Design review of a minibinder against a bacterial SCP2 domain-containing protein

The target is a bacterial SCP2 domain-containing protein, or possibly one domain of it. Its site is mostly helical, a patch of leucines, valines and glycines with lysines and serines nearby.

Target sequence: MAKVQYCTPEWLEETARIYASRPEYKEKFKKLSAKVCYRVKAEPEWGIDEDIIFGTFIDQGELKKLAFFNEKDAQKESDYILAATPQEWKRILRKEGKFVGDFLLGKIKLELGSKVGVLGIAPHSGNIVDWLTQVDLQFPDEMSAEERAQYRQRLAAFRRQAGV

Starting binder, 79 residues: SVSGVSEEELYERVKEKMEKYPDVDPDEYEAAMEKIVEELKAEGYDEDEILVVLFRFMGEDADDAPDYEEIFRRVRRRR

Structure prediction before any mutation:
Amino acid sequence: MAKVQYCTPEWLEETARIYASRPEYKEKFKKLSAKVCYRVKAEPEWGIDEDIIFGTFIDQGELKKLAFFNEKDAQKESDYILAATPQEWKRILRKEGKFVGDFLLGKIKLELGSKVGVLGIAPHSGNIVDWLTQVDLQFPDEMSAEERAQYRQRLAAFRRQAGV
Amino acid sequence: SVSGVSEEELYERVKEKMEKYPDVDPDEYEAAMEKIVEELKAEGYDEDEILVVLFRFMGEDADDAPDYEEIFRRVRRRR
């Protein structure tokens, strides 16, 4: 069964399709209204040469945007920017770490928004992780050297084309 | 001194502050929490410890709740 590579357009496209196809997500997030961007910090050993930013914008259970951002648009459009290494995001996405714990310990840094405001997002973090991992994700440390080299080039090409 | 306060003592202090804001509108909730944090800081409590306790107060029953006691110890150890 084919896996979806982490931080690719295919991941976000399929994740948005899953949200639209399952009415339970609207109910699960009906009390959530937040425009959140996630910064995946550059990690050259993982083929991620520059920070990647993607965002989940939800308004009372409606998915308004699931997209990649450049720095300018992330600062302008989001309520929160949360930053961590791809290794830390992987632990959370694999359910080996918890968002609230990593946030309070400073492993996830708040770059935009208020720390108190994160109280409104934090209760939803388990459901966000469940949603984002409905696809079967492949992370860069799980790729062969040849796969990772191709992944690096695909990211560079996509970012250039999309301006992110 | 407040530097040696137990997690439970700080939790009770947060609870006392919260009881003074029982009917705030959802729109005003973030501002009320920010005021509580600033008041406790002015009383000499550590901001990171305050946040651990505030997150515990608001979310200890959440599905993704971490071990708040361990987090509090780790935050204190770093000071």

All structures and binding changes here come from a predictive model, not from the lab. Residues numbered 80 and above belong to the target, and lower numbers refer to the binder.

At the start, binder helix 3 sets F55 against target F103, L104, V118 and L119. Helix 2 meets S114, V116 and G117, while helix 4 covers V100, L104 and L105. Each round modifies the parent sequence, meaning the best design so far.

In simulations of the complex, the round 1 variant, E34->D + L54->F, is predicted to bind less favorably than the parent sequence. The shorter acid still touches target V116, and the phenylalanine still touches L119. The ring may fit less well than leucine, but the contacts do not explain the loss.

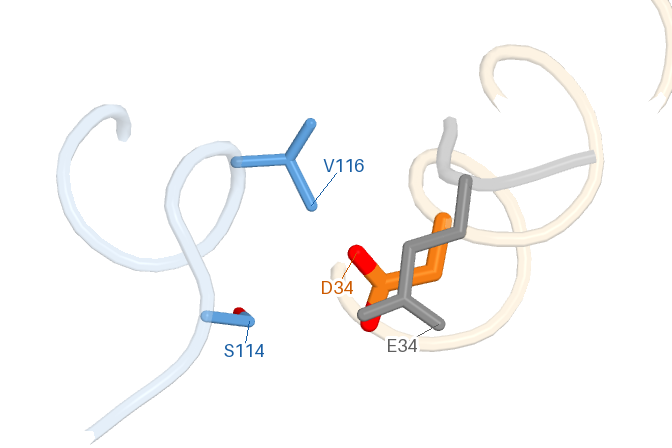
E34->D near target S114 and V116, with the old side chain gray, the new one orange and target residues blue. These views use one predicted model apiece and draw its polar contacts as dashes; the text follows the consensus of the predictions, so the two can differ.

The bottom line on round 2, G59->M + Y68->F + I71->V, is improved predicted binding. Glycine 59 has no steady contact, whereas methionine reaches from helix 3 to target V100 and A122. F68 keeps V100 but gives up L104, and V71 retains L104 and L105. Covering more nonpolar surface with methionine is a plausible cause, though no change is isolated. This variant becomes the parent sequence.

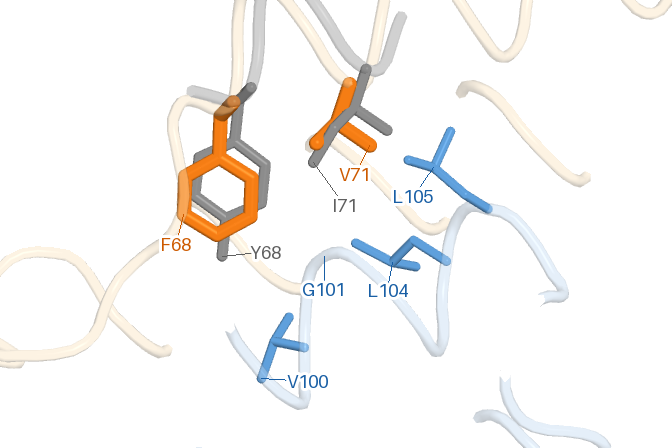
I71->V and Y68->F with target V100, G101, L104 and L105.

Assessed against the target in round 3, R13->K + E30->I + R74->E is predicted to bind about as strongly as the parent sequence, which stays. Position 13 is off the interface. Isoleucine 30 trades a hydrogen bond to target S114 for packing on V116. Glutamate 74 keeps L105 and removes a positive charge near K107, with no net benefit in this combination.

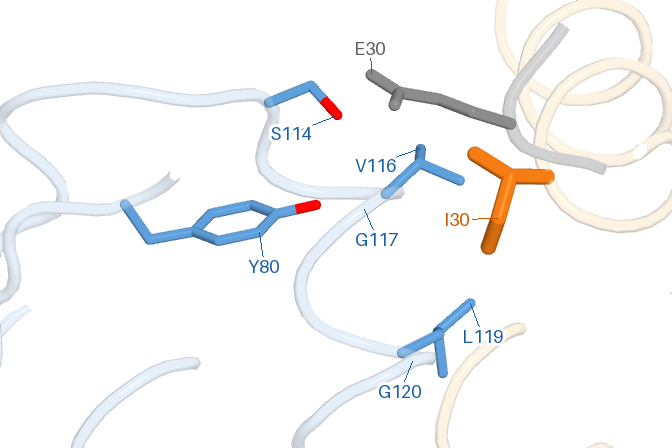
E30->I with target S114, V116, G117 and L119.

After Y29->I + L51->R in round 4, the modelled affinity is much lower. Position 29 loses its faint contact with target L119, and arginine 51 brings a positive charge against K115, where leucine simply packs. F55 also loses A122. Repulsion is a reasonable explanation, although losing the tyrosine may matter too.

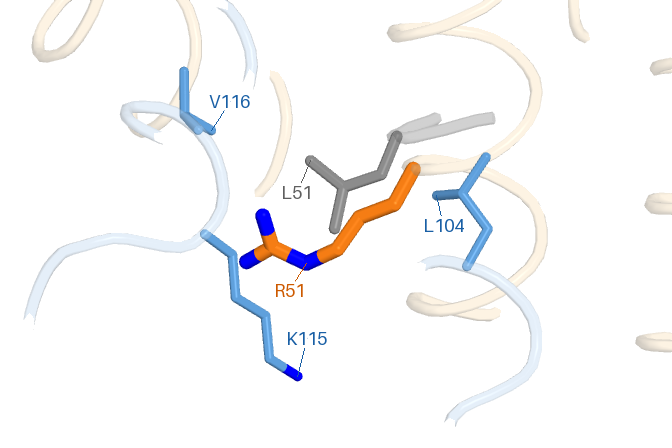
L51->R beside target L104, K115 and V116.

The expected effect of E7->A + A62->Y, in round 5, is that binding gets neither stronger nor weaker. Position 7 has no steady contact either way. Tyrosine gives loop position 62 a new contact with target P123, and D63 gains a backbone hydrogen bond to K98 as P66 leaves that lysine. Added contact need not improve a design, and the parent sequence stands.

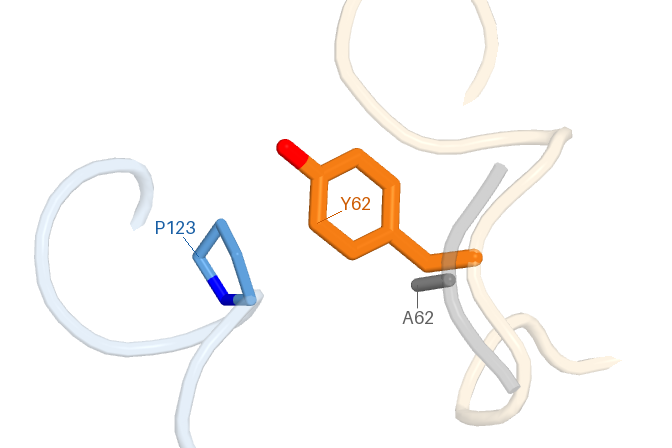
A62->Y beside target P123.

In round 6 simulations, P22->E + E30->I is predicted to bind about as favorably as the parent sequence. Position 22 lies in a loop outside the interface. Isoleucine 30 leaves target S114 and G117 for V116 and L119, so nonpolar packing may be compensating for the missing hydrogen bond.

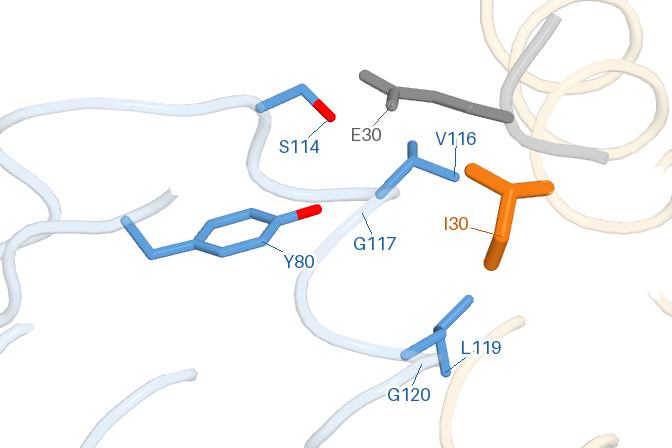
E30->I among target S114, V116, L119 and G120.

For round 7, E30->I + R74->E, the computed verdict is essentially unaffected binding. Isoleucine again swaps the S114 bond for V116 and L119, while neighboring M33 loses V116. E74 rests on target L105 as arginine does. The pair appears to redistribute contact without strengthening it and is not kept.

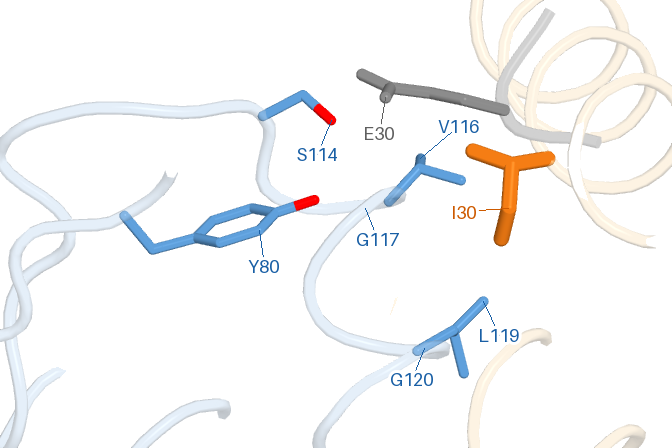
E30->I shown with target Y80, S114, V116 and L119.

The round 8 variant, L51->F + V52->D + R78->F, is predicted to bind less strongly than the parent sequence. F51 extends from target K115 to V116 and L119, but M33 and M58 both lose L119. Aspartate 52 only grazes L104, where valine packs, and F78 gives up the arginine's packing and backbone hydrogen bond at L105. A charge beside leucine is probably costly, but any of these changes could contribute.

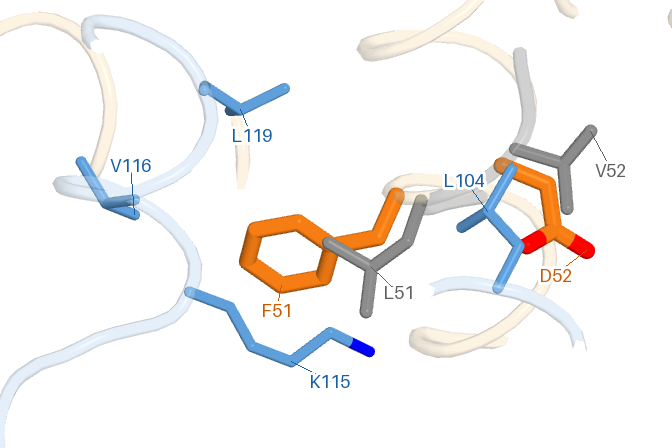
L51->F and V52->D with target L104, K115, V116 and L119.

After M33->I + V52->R in round 9, the expected affinity is far lower. Isoleucine 33 keeps target V116 but lacks methionine's reach to L119, and arginine 52 hardly meets L104. New contacts at Y29, E30 and M58 do not make up the difference. Both charges at position 52 now accompany losses, suggesting that L104 needs a nonpolar partner there.

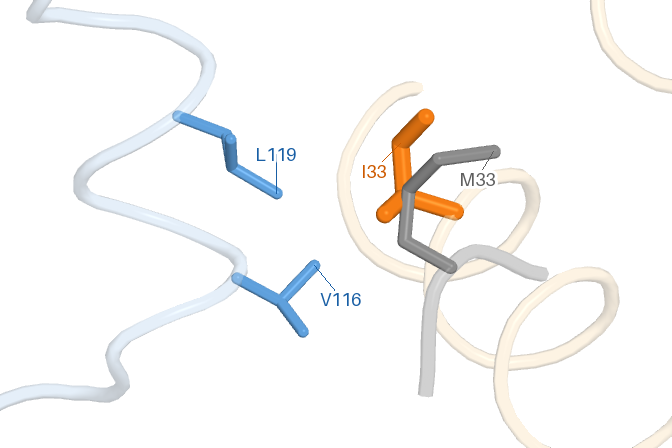
M33->I beside target V116 and L119.

In round 10, D48->G + F68->Y is expected to leave binding about where it is. Glycine removes a marginal contact with target K115. The restored tyrosine packs on L104 in place of V100, and M59 shifts from V100 toward L119 and P123. Either ring seems acceptable at 68, which argues against phenylalanine as the source of the round 2 gain.

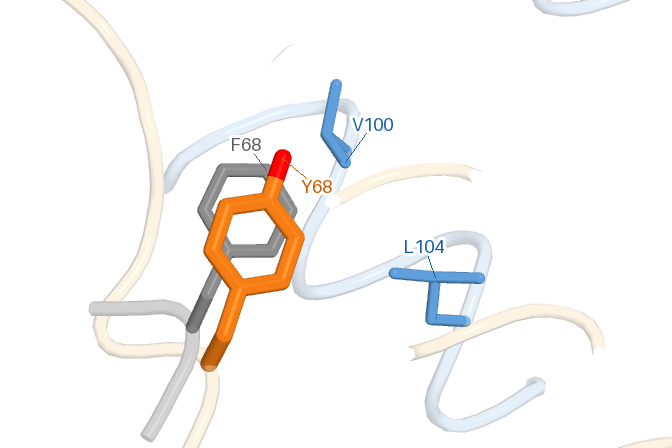
F68->Y with target V100 and L104.

Simulated with the target in round 11, M59->G + V71->L is predicted to bind far less favorably than the parent sequence. Removing methionine gives up its packing on V100 and A122, leaving a glancing contact with P123. Leucine 71 keeps L105 but exchanges L104 for G101, and M33 and L54 lose L119. Together with round 2, this points to M59 as important, though the leucine may share responsibility.

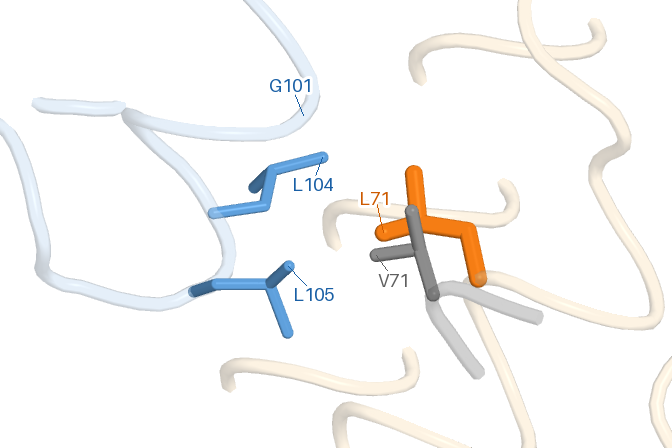
V71->L with target G101, L104 and L105.

The bottom line on round 12, A65->I + R78->M, is little change in predicted binding. Isoleucine, like alanine, only brushes target K98. Methionine 78 packs on L105 without arginine's hydrogen bond to its backbone. That bond may be dispensable, or a new salt bridge from D64 to K98 may offset its loss.

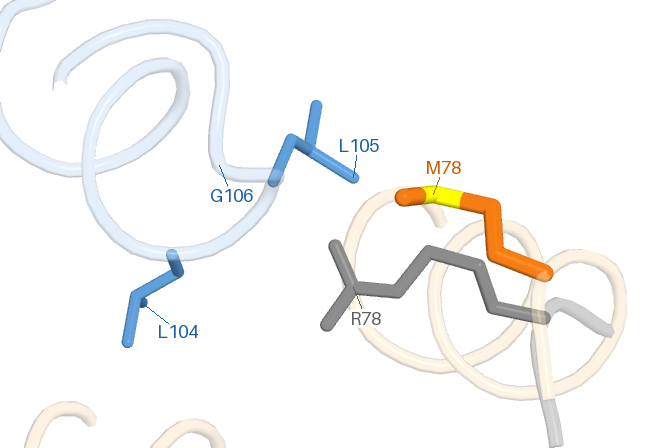
R78->M near target L104, L105 and G106.

In round 13, A65->L + R74->E is modelled to bind about as strongly as the parent sequence, still the round 2 design. Leucine 65 gains no real purchase on target K98. E74 keeps L105 and relieves the like-charge pairing with K107, and D64 bridges to K98, but F55 loses V100 and A122 and M33 loses L119. Better electrostatics and poorer packing may cancel.

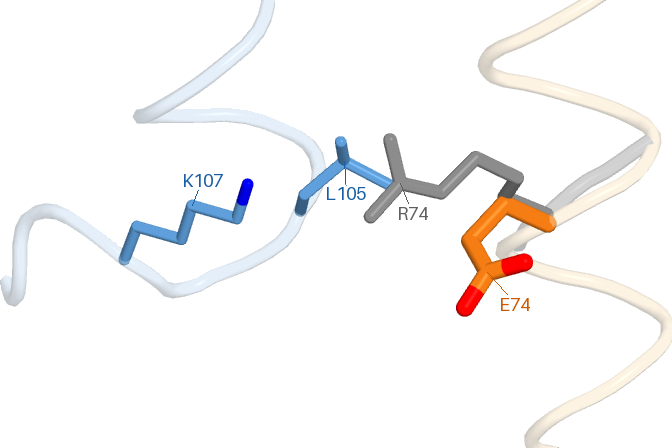
R74->E beside target L105 and K107.

After M58->V + R74->E in round 14, the predicted affinity is higher. Valine keeps methionine's contact with target L119 and adds P123, while E74 again holds L105 without a like charge near K107. Since R74->E brings no gain in earlier combinations, the compact valine fitting against leucine and proline is the likelier cause, though it is not tested alone. Both changes enter the parent sequence.

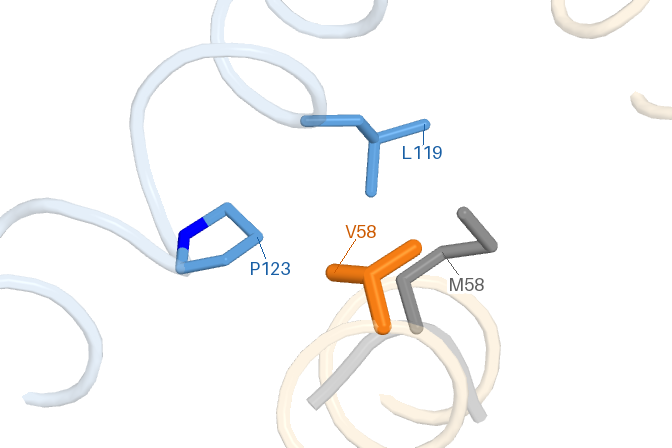
M58->V with target L119 and P123.

The predicted effect of E30->I + I36->V, in round 15, is much weaker binding. The model cannot place this variant reliably, so there are no new contacts to read. In the parent sequence, E30 bonds to target S114 and I36 has no steady target contact. Because E30->I is tolerated earlier, trimming I36 may disturb the support for helix 2, or the new parent sequence may depend more on E30.

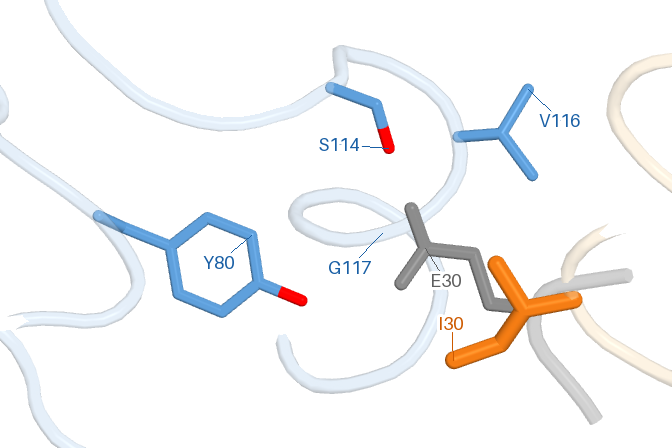
E30->I with target Y80, S114, V116 and G117.

In round 16 simulations, V71->F + R78->L is expected to bind far less favorably than the parent sequence. Phenylalanine keeps target L104 and L105 and adds G101, while leucine 78 loses the hydrogen bond to the L105 backbone. Contacts shift elsewhere too: F68 gains L104, but V58 loses L119 and D64 loses G126. The bulky ring may be pushing the binder out of position, with the detached residue 78 possibly adding to the cost.

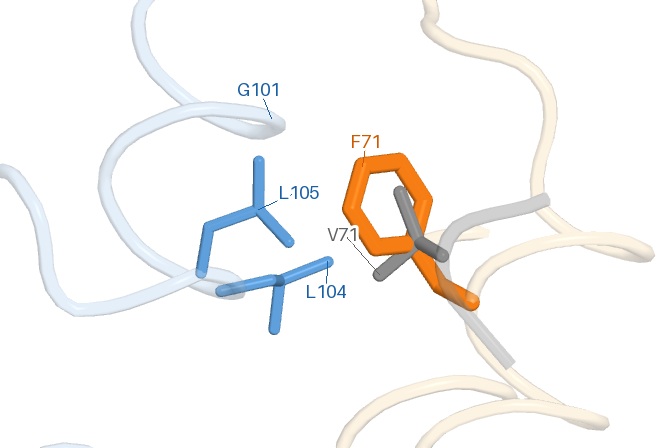
V71->F against target G101, L104 and L105.

For round 17, E30->I + I36->V + V58->A, the computed verdict is much poorer binding. Again no trustworthy arrangement of the complex emerges. Alanine would offer target L119 and P123 less surface than valine, but the other two changes already produce a large loss without it, so its own effect is unknown.

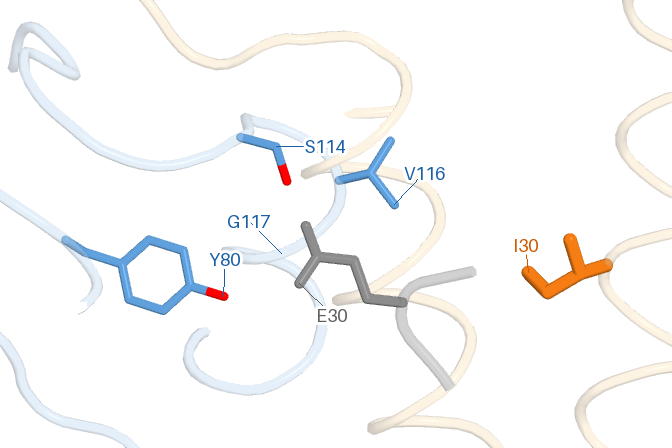
E30->I, with the variant laid onto the earlier design's pose, near target S114, V116 and G117.

The round 18 variant, F57->E + V58->S + V71->L, is predicted to bind about as strongly as the parent sequence, which is retained. Position 57 has no steady target contact before or after. Serine 58 only skims target L119, A122 and P123, and leucine 71 again exchanges L104 for G101. Tolerance of this leucine strengthens the case that removing M59 drives the round 11 loss. The contacts do not explain why giving up valine's packing costs so little, so V58 should not be considered essential.

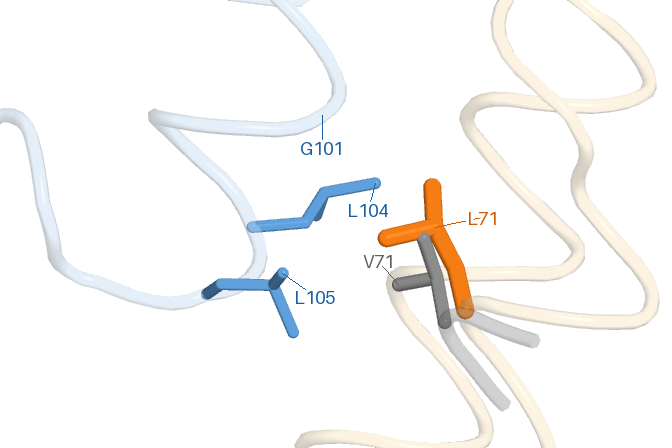
V71->L near target G101, L104 and L105.

The best design overall comes from round 14. It carries G59->M + Y68->F + I71->V together with M58->V + R74->E, has a confidently modelled interface, and is predicted to bind better than the start.

Final sequence: SVSGVSEEELYERVKEKMEKYPDVDPDEYEAAMEKIVEELKAEGYDEDEILVVLFRFVMEDADDAPDFEEVFREVRRRR

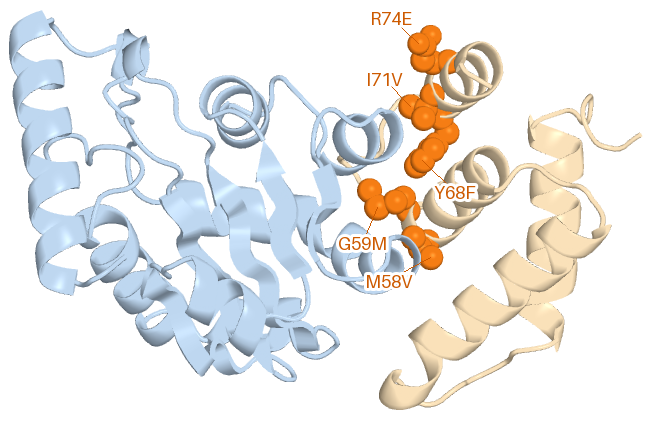
The whole final complex, with the target pale blue, the binder pale orange and side chains that differ from the start as orange spheres.

The predictions favor a nonpolar center on binder helix 3: aromatic F55 amid the target's hydrophobic residues, V52 on L104, L54 on L119, and a long side chain such as M59 reaching V100 and A122. Position 58 does well with valine, though serine is tolerated in one combination. On the flanks, they favor M33 across V116 and L119, phenylalanine or tyrosine at 68, and a modest aliphatic residue at 71 against L105. Polar contacts run from E30 to S114, D64 to S125 and G126, and R78 to the L105 backbone, with glutamate acceptable at 74 and both E30 and R78 replaceable in some settings.

The predictions disfavor charge at 52, a positive residue at 51 beside target K115, glycine at 59, a bulky ring at 71, and E30->I paired with I36->V. Each of these cautions is inferred from changes made in combination.